Designing a minibinder against a clostridial Panacea domain protein

The target is a Panacea domain-containing protein from Clostridia.

Target sequence: MYKVLDVARYIINYSNKHKQMITNLKLQKILYFVQADFLVNRGEPCFKESIEAWDFGPVVPDVYHEYKKYGSRALPYIKEYIDFRENIWDSKVRSYDENTISIKDREMINEMIDSCSKYSAGALVEITHNQSPWIESYKSGWNNVIENDKIREFFKR

Starting minibinder: MKLSKPVQMMVEEMRELVKSGEITESELKNQFKFFYKMNPKNLSEEEVEYLKKVEEELIEEHKRQ

Folding the sequences together gives this model.
Amino acid sequence: MYKVLDVARYIINYSNKHKQMITNLKLQKILYFVQADFLVNRGEPCFKESIEAWDFGPVVPDVYHEYKKYGSRALPYIKEYIDFRENIWDSKVRSYDENTISIKDREMINEMIDSCSKYSAGALVEITHNQSPWIESYKSGWNNVIENDKIREFFKR
Amino acid sequence: MKLSKPVQMMVEEMRELVKSGEITESELKNQFKFFYKMNPKNLSEEEVEYLKKVEEELIEEHKRQ
């Protein structure tokens, strides 16, 4: 189980390497579908952080806030990042390392990135707006958690 | 026939990709498979039938290019 920011950086950098435009909004939808895929096909979440029901569909808040400075613009390739730790004195700049994500998990995530890349962010939002995990969790003016069990139950065959 | 907005948007976007030549036949087939995977419980039988017909249509259009 990964830190969601490690998964997010992997998605951003894969997208940039394959010349697939990626924005903060699209990143959130890809993260949601990646999590769903892991819940169904691995029996465990991909990342530990919660997904919330926002106006424009499922969002992981830590990832949203990390990249909100780009607004609606394309996210650039990430060469380095600050790795914040519980003890701030141990925080340091790290070089991006794709090996943070295992080769087996990369194959699964890559497939999801490539499939989502063919859709606009707006189409992905509309897909999520018509699914029970978001519908049952969403309340205007709130940021309710979309429980992993709701996600697993909707997507399982 | 009543189509949900995600179905309408999916079809419109796939038509544009075929028209522009930005999608291969195997990628197009994968996108329909992906759409069913991501909408496993919220497509009506009517929508599924429609999507199958659209997929056939778009594959044929792709071959004529």

Every structure and binding effect described here is computed rather than measured.

Q: What does the substitution M14W, in the binder's first helix, do?

A: It brings a predicted loss against the starting design, which remains the incumbent. Methionine rests against target K118 and Y119, whereas tryptophan only grazes Y119. New contacts form elsewhere, but binder E27 loses its salt bridge to target K118. The rigid ring may fit less well than a flexible chain.

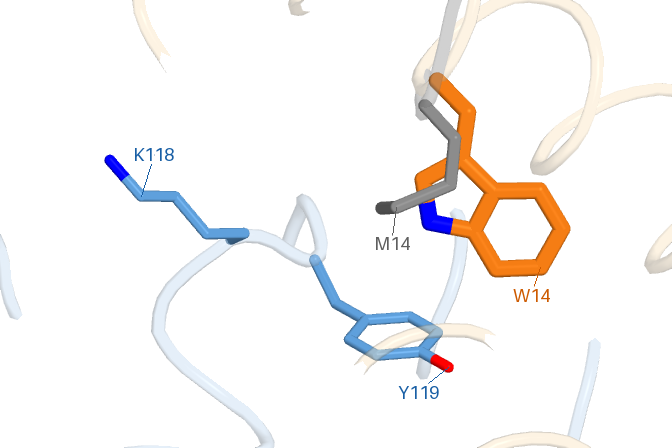
M14W beside target K118 and Y119, with the old side chain gray, the new one orange and target residues blue. These views use one predicted model apiece and draw its polar contacts as dashes; only those that persist from model to model count as bonds in the text.

Q: How does K5L, early in the same helix, fare?

A: A loss is predicted, so it is dropped. Both side chains lie against target E126, and binder M38 loses touch with target M112. Lysine's positive charge may suit the acidic E126 better, although the incumbent shows no salt bridge there.

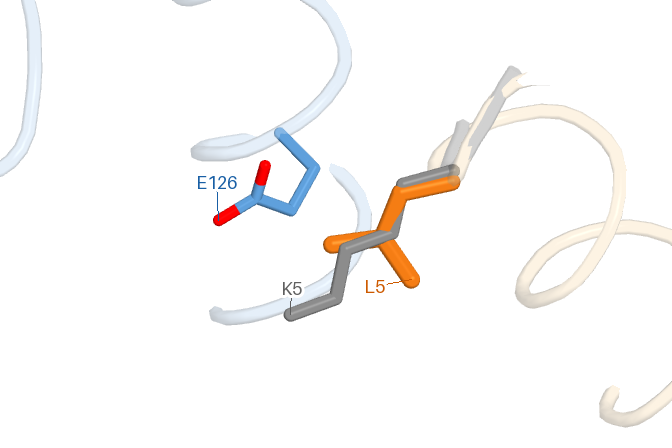
K5L with target E126.

Q: What happens with M9E in the first helix and N42D in the loop after the second?

A: The predicted loss is large, and both are discarded. In the incumbent, M9 covers target G122, A123 and E126, while N42 hydrogen-bonds to the backbone of target N130. The variant cannot be placed reliably. A negative charge beside E126 is a plausible cause, but neither substitution is tested alone.

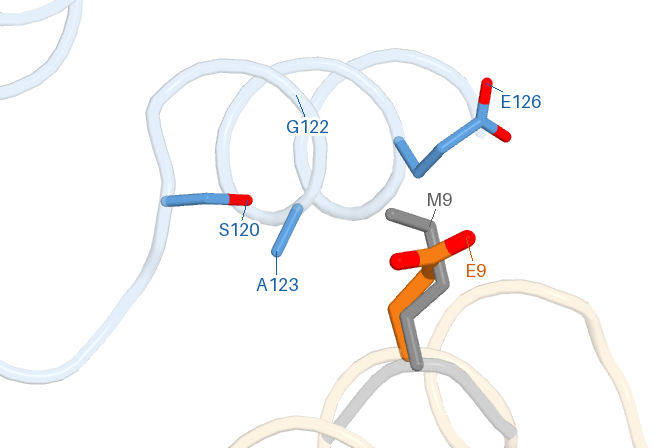
M9E with target S120, G122, A123 and E126.

Q: What about E27I and F35Y, both in the second helix?

A: This pair gives a large predicted loss, and the incumbent stands. Isoleucine cannot make the salt bridge from binder E27 to target K118 and hardly reaches that residue. Tyrosine keeps phenylalanine's contacts with target Y119 and I127. The missing bridge is the more visible change, though the added hydroxyl could also matter.

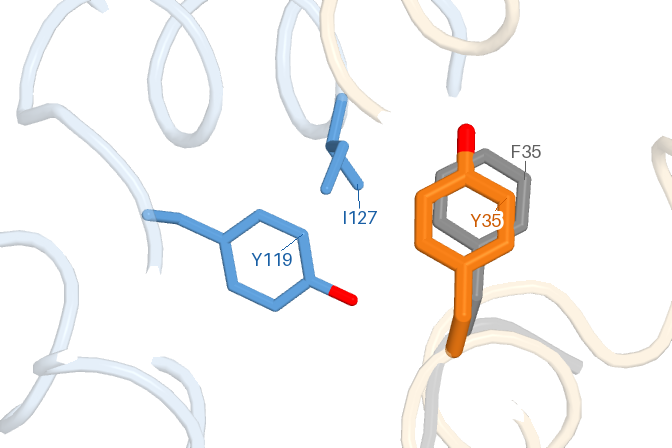
F35Y with target Y119 and I127.

Q: How do M9F and F34D, one in each of those helices, compare with the incumbent?

A: They produce a predicted loss and are set aside. Binder F9 touches the same target residues as methionine. Binder F34 lies against target M112, S115, C116 and Y119, but aspartate retains only S115, to which it hydrogen-bonds. That polar bond is probably a poor exchange for broad hydrophobic cover, though M9F may share the cost.

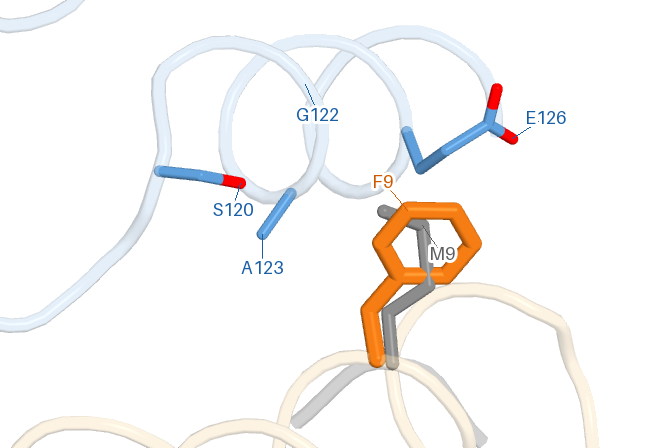
M9F with target S120, G122, A123 and E126.

Q: What follows from N39R, at the end of the second helix?

A: A large predicted loss rules it out. Asparagine only brushes target I127 and Q131, yet with arginine there is no dependable model of the complex. Such light contacts explain little, but a long, charged side chain may lack room here.

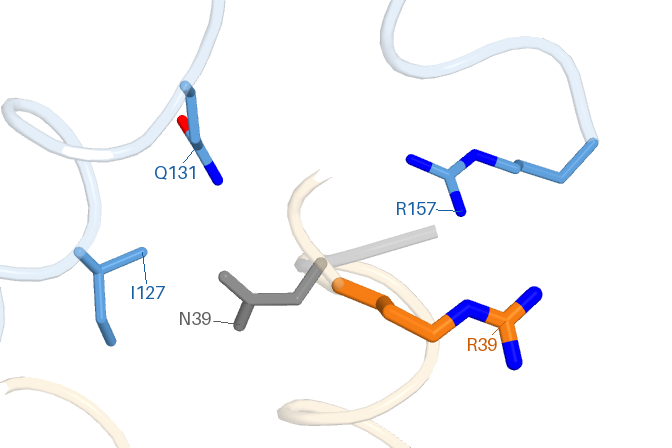
N39R with target I127, Q131 and R157.

Q: What does E25L, near the start of the second helix, change?

A: It yields a predicted gain and becomes the incumbent. Neither side chain keeps any lasting contact with the target, and binder M38 loses its contact with target M112, so the interface does not explain the result. Leucine might stabilize the helix, or removing a negative charge might help.

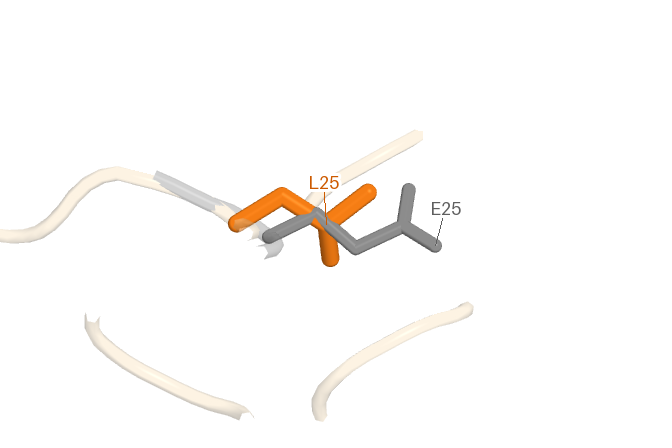
E25L, with no target residue near enough to draw.

Q: How do the second-helix neighbours N30R and Q31H fare?

A: Together they give a predicted gain, and both join L25 in the incumbent. Binder N30 hydrogen-bonds to target S115, whereas arginine forms a salt bridge with target E111 and lies along D114 and S115. Histidine gives up glutamine's contacts with target S115, keeps K118 and the backbone bond to Y119, and leans on Y119 as well.

Elsewhere, binder F34 adds target F33 and L124, and binder N39 bonds to target Q131, while the bridge from binder E27 to target K118 disappears. Arginine plausibly suits this acidic patch, but the credit belongs to the pair.

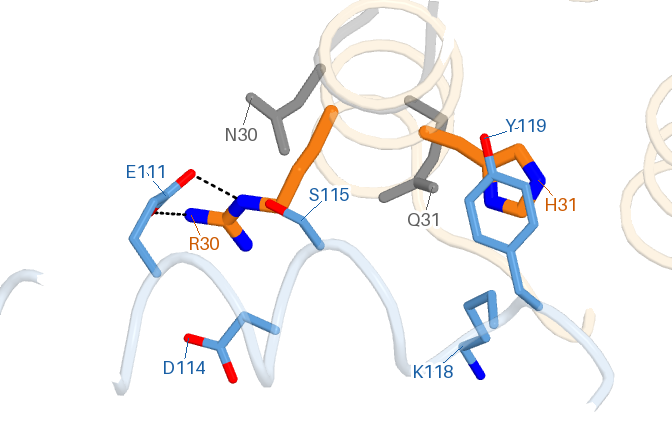
N30R and Q31H with target E111, D114, S115, K118 and Y119.

Q: What comes of P40E and N42V, in the loop after the second helix?

A: A gain is predicted, and both are carried forward. Binder P40 sits against target F154 and F155, while glutamate instead forms a salt bridge with target R157. Valine loses asparagine's hydrogen bond to the target N130 backbone but stays against F154. The new charge pair and a nonpolar neighbour for F154 could each help, and this trial cannot separate them.

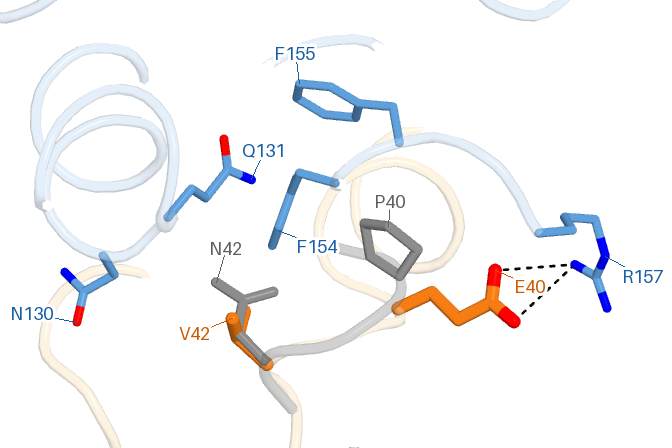
P40E and N42V with target N130, Q131, F154, F155 and R157.

Q: What is the effect of F35V in the second helix with K41Q in that loop?

A: The result is a large predicted loss, so neither is kept. Binder F35 reaches target I127, but the smaller valine merely skims target Y119. Binder K41 hydrogen-bonds to the backbone of target E153, F154 and K156, whereas glutamine only rests against F154. Binder N39 and V42 also lose their contacts. Either substitution could loosen this end of the interface.

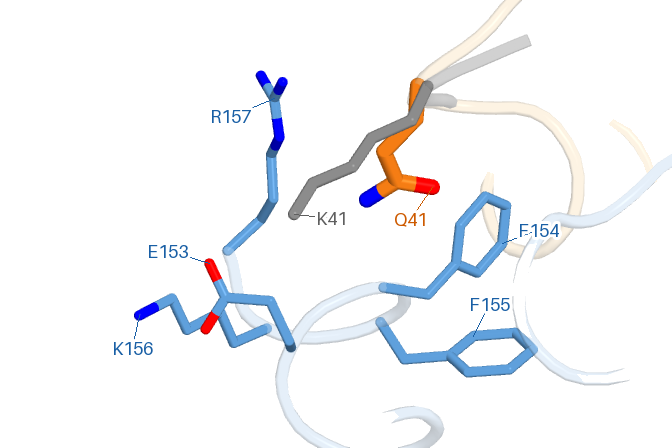
K41Q with target E153, F154, F155, K156 and R157.

Q: How does F35Y behave alongside E22Q, in the loop between the first two helices?

A: Predicted binding is essentially unchanged, and the incumbent stays. Binder residue 22 bonds to target K118 through its backbone, which glutamine preserves. Tyrosine holds target I127 and adds Y119. Its apparent tolerance here points toward E27I as the cause of the earlier paired loss, although the surrounding design has since changed.

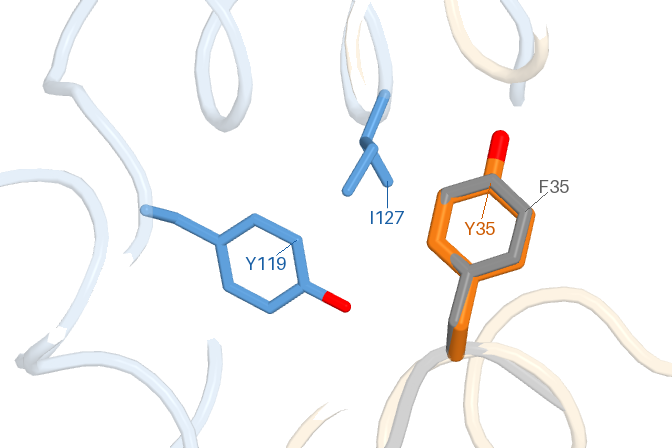
F35Y with target Y119 and I127.

Q: What does M10F, in the first helix, do?

A: The prediction is about level, so it is not adopted. Phenylalanine lies against target Y119 as methionine does. Binder E27 regains its salt bridge and H31 adds contacts, while binder E13, M14 and L17 each lose one. These changes may roughly cancel.

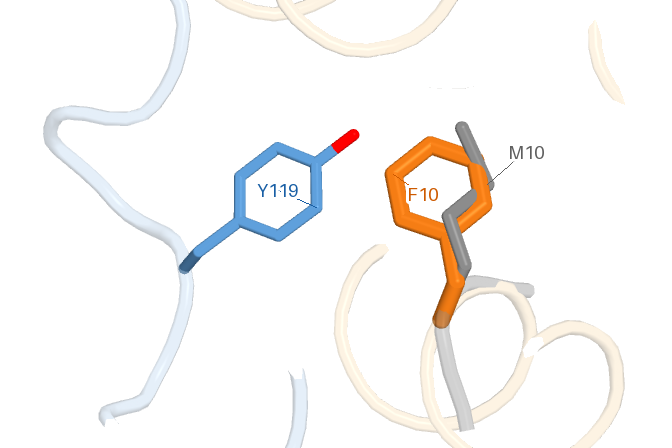
M10F with target Y119.

Q: And if M10F comes with P6E, a turn earlier in the helix?

A: This combination shows a large predicted loss and is rejected. Binder P6 nestles against target E126, I127 and N130, and the variant has no trustworthy placement. Because M10F alone is neutral, P6E is implicated, at least in this pairing. Glutamate probably puts unwelcome charge beside E126 and I127, and removes a proline that may shape the start of the helix.

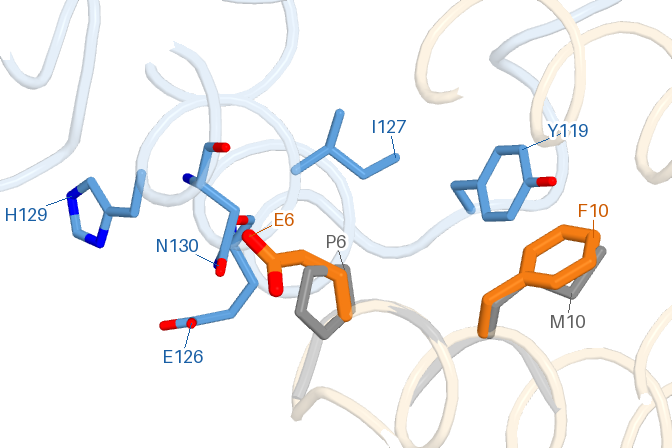
P6E and M10F, overlaid on the earlier design's pose, with target Y119, E126, I127, H129 and N130.

Q: What happens when E27R in the second helix accompanies K41R in the following loop?

A: A large loss is predicted, leaving the incumbent in place. The binder settles in a different orientation. Its residue 27, formerly just within reach of target K118, now forms a salt bridge with target E111. Binder R41 bonds to target N130 in place of lysine's backbone partners E153, F154 and K156. Keeping the positive charge does not preserve that grip here, though either substitution could drive the shift.

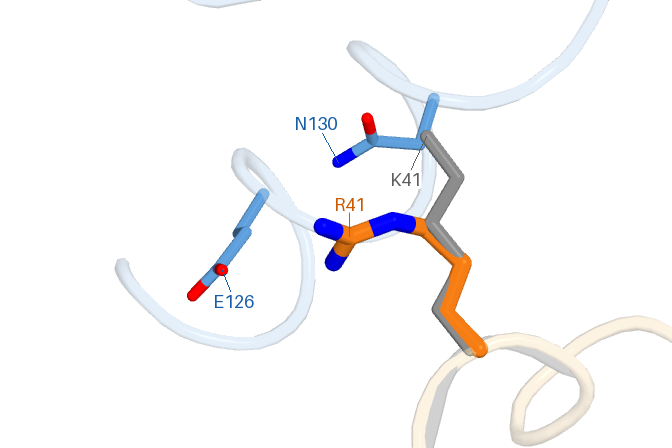
K41R, with the old binder overlaid on the new pose, beside target E126 and N130.

Q: How does K41Y fare alone?

A: It causes a large predicted loss and is discarded. Lysine's hydrogen bonds to target E153, F154 and K156 give way to a complex that cannot be modelled with confidence. Its slender chain and charged tip likely suit the backbone carbonyls at the end of the target's helix, a reading consistent with the glutamine and arginine variants.

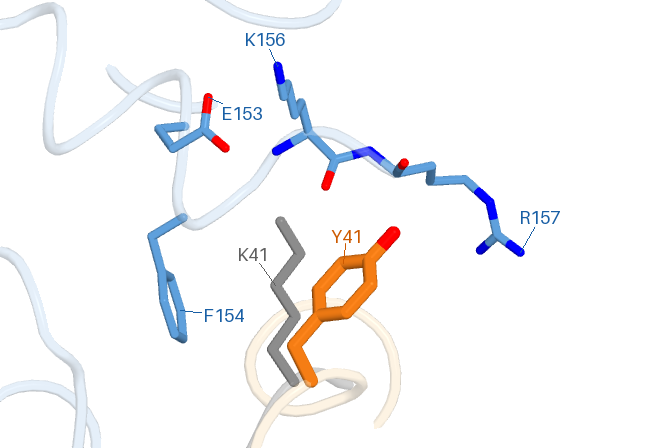
K41Y, overlaid on the earlier design's pose, with target E153, F154, K156 and R157.

Q: What does the charge reversal E22K, between the first two helices, do?

A: It makes no appreciable predicted difference, and the incumbent holds. The bond from binder residue 22 to target K118 survives, as it does with glutamine. Since it uses the binder's backbone, the side chain probably matters little.

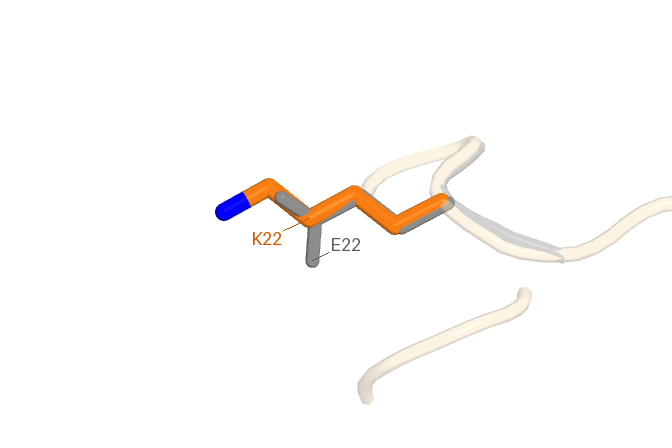
E22K, with no target residue close enough to show.

The best design carries E25L, N30R, Q31H, P40E and N42V. It shows a large predicted gain over the start, with a confidently modelled interface.

Final sequence: MKLSKPVQMMVEEMRELVKSGEITLSELKRHFKFFYKMNEKVLSEEEVEYLKKVEEELIEEHKRQ

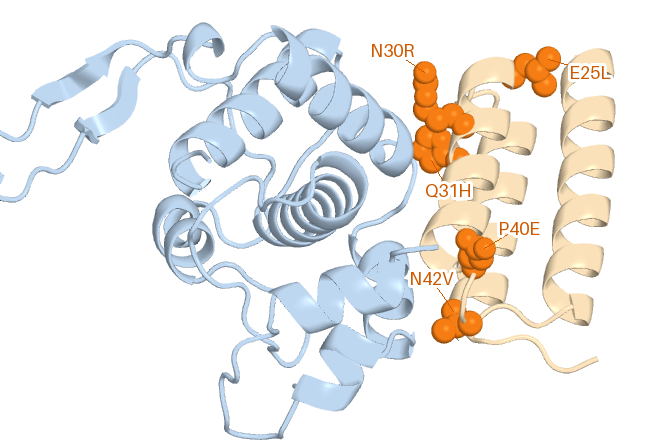
The final complex, with the target pale blue, the binder pale orange and side chains that differ from the start as orange spheres.

The predictions favor a hydrophobic centre against this target. Binder F34 covers target F33, M112, C116, Y119 and L124, supported by an aromatic residue at binder position 35 against target I127 and by binder M38 against target F33 and F155. In the first helix, they favor keeping P6 and a nonpolar residue at 9 near target E126, lysine over leucine at 5, and methionine over tryptophan at 14. Binder position 10 accepts methionine or phenylalanine against target Y119, while binder E13 hydrogen-bonds to target S120.

Around that centre, the favored designs match charges and satisfy backbone groups. Binder R30 pairs with target E111, and H31 lies against target K118 and Y119. Binder N39 bonds to target Q131, E40 pairs with target R157, and V42 touches target F154. Lysine is preferred at binder position 41, where it bonds to the target's C-terminal backbone. Leucine is favored at 25 despite making no steady contact, and position 22 is permissive.

The predictions argue most directly against arginine at binder position 39, tyrosine at 41 and glutamate at 6. With less certainty, because the substitutions come in pairs, they also discourage acids at 9 and 34, valine at 35, isoleucine or arginine at 27, and glutamine or arginine at 41.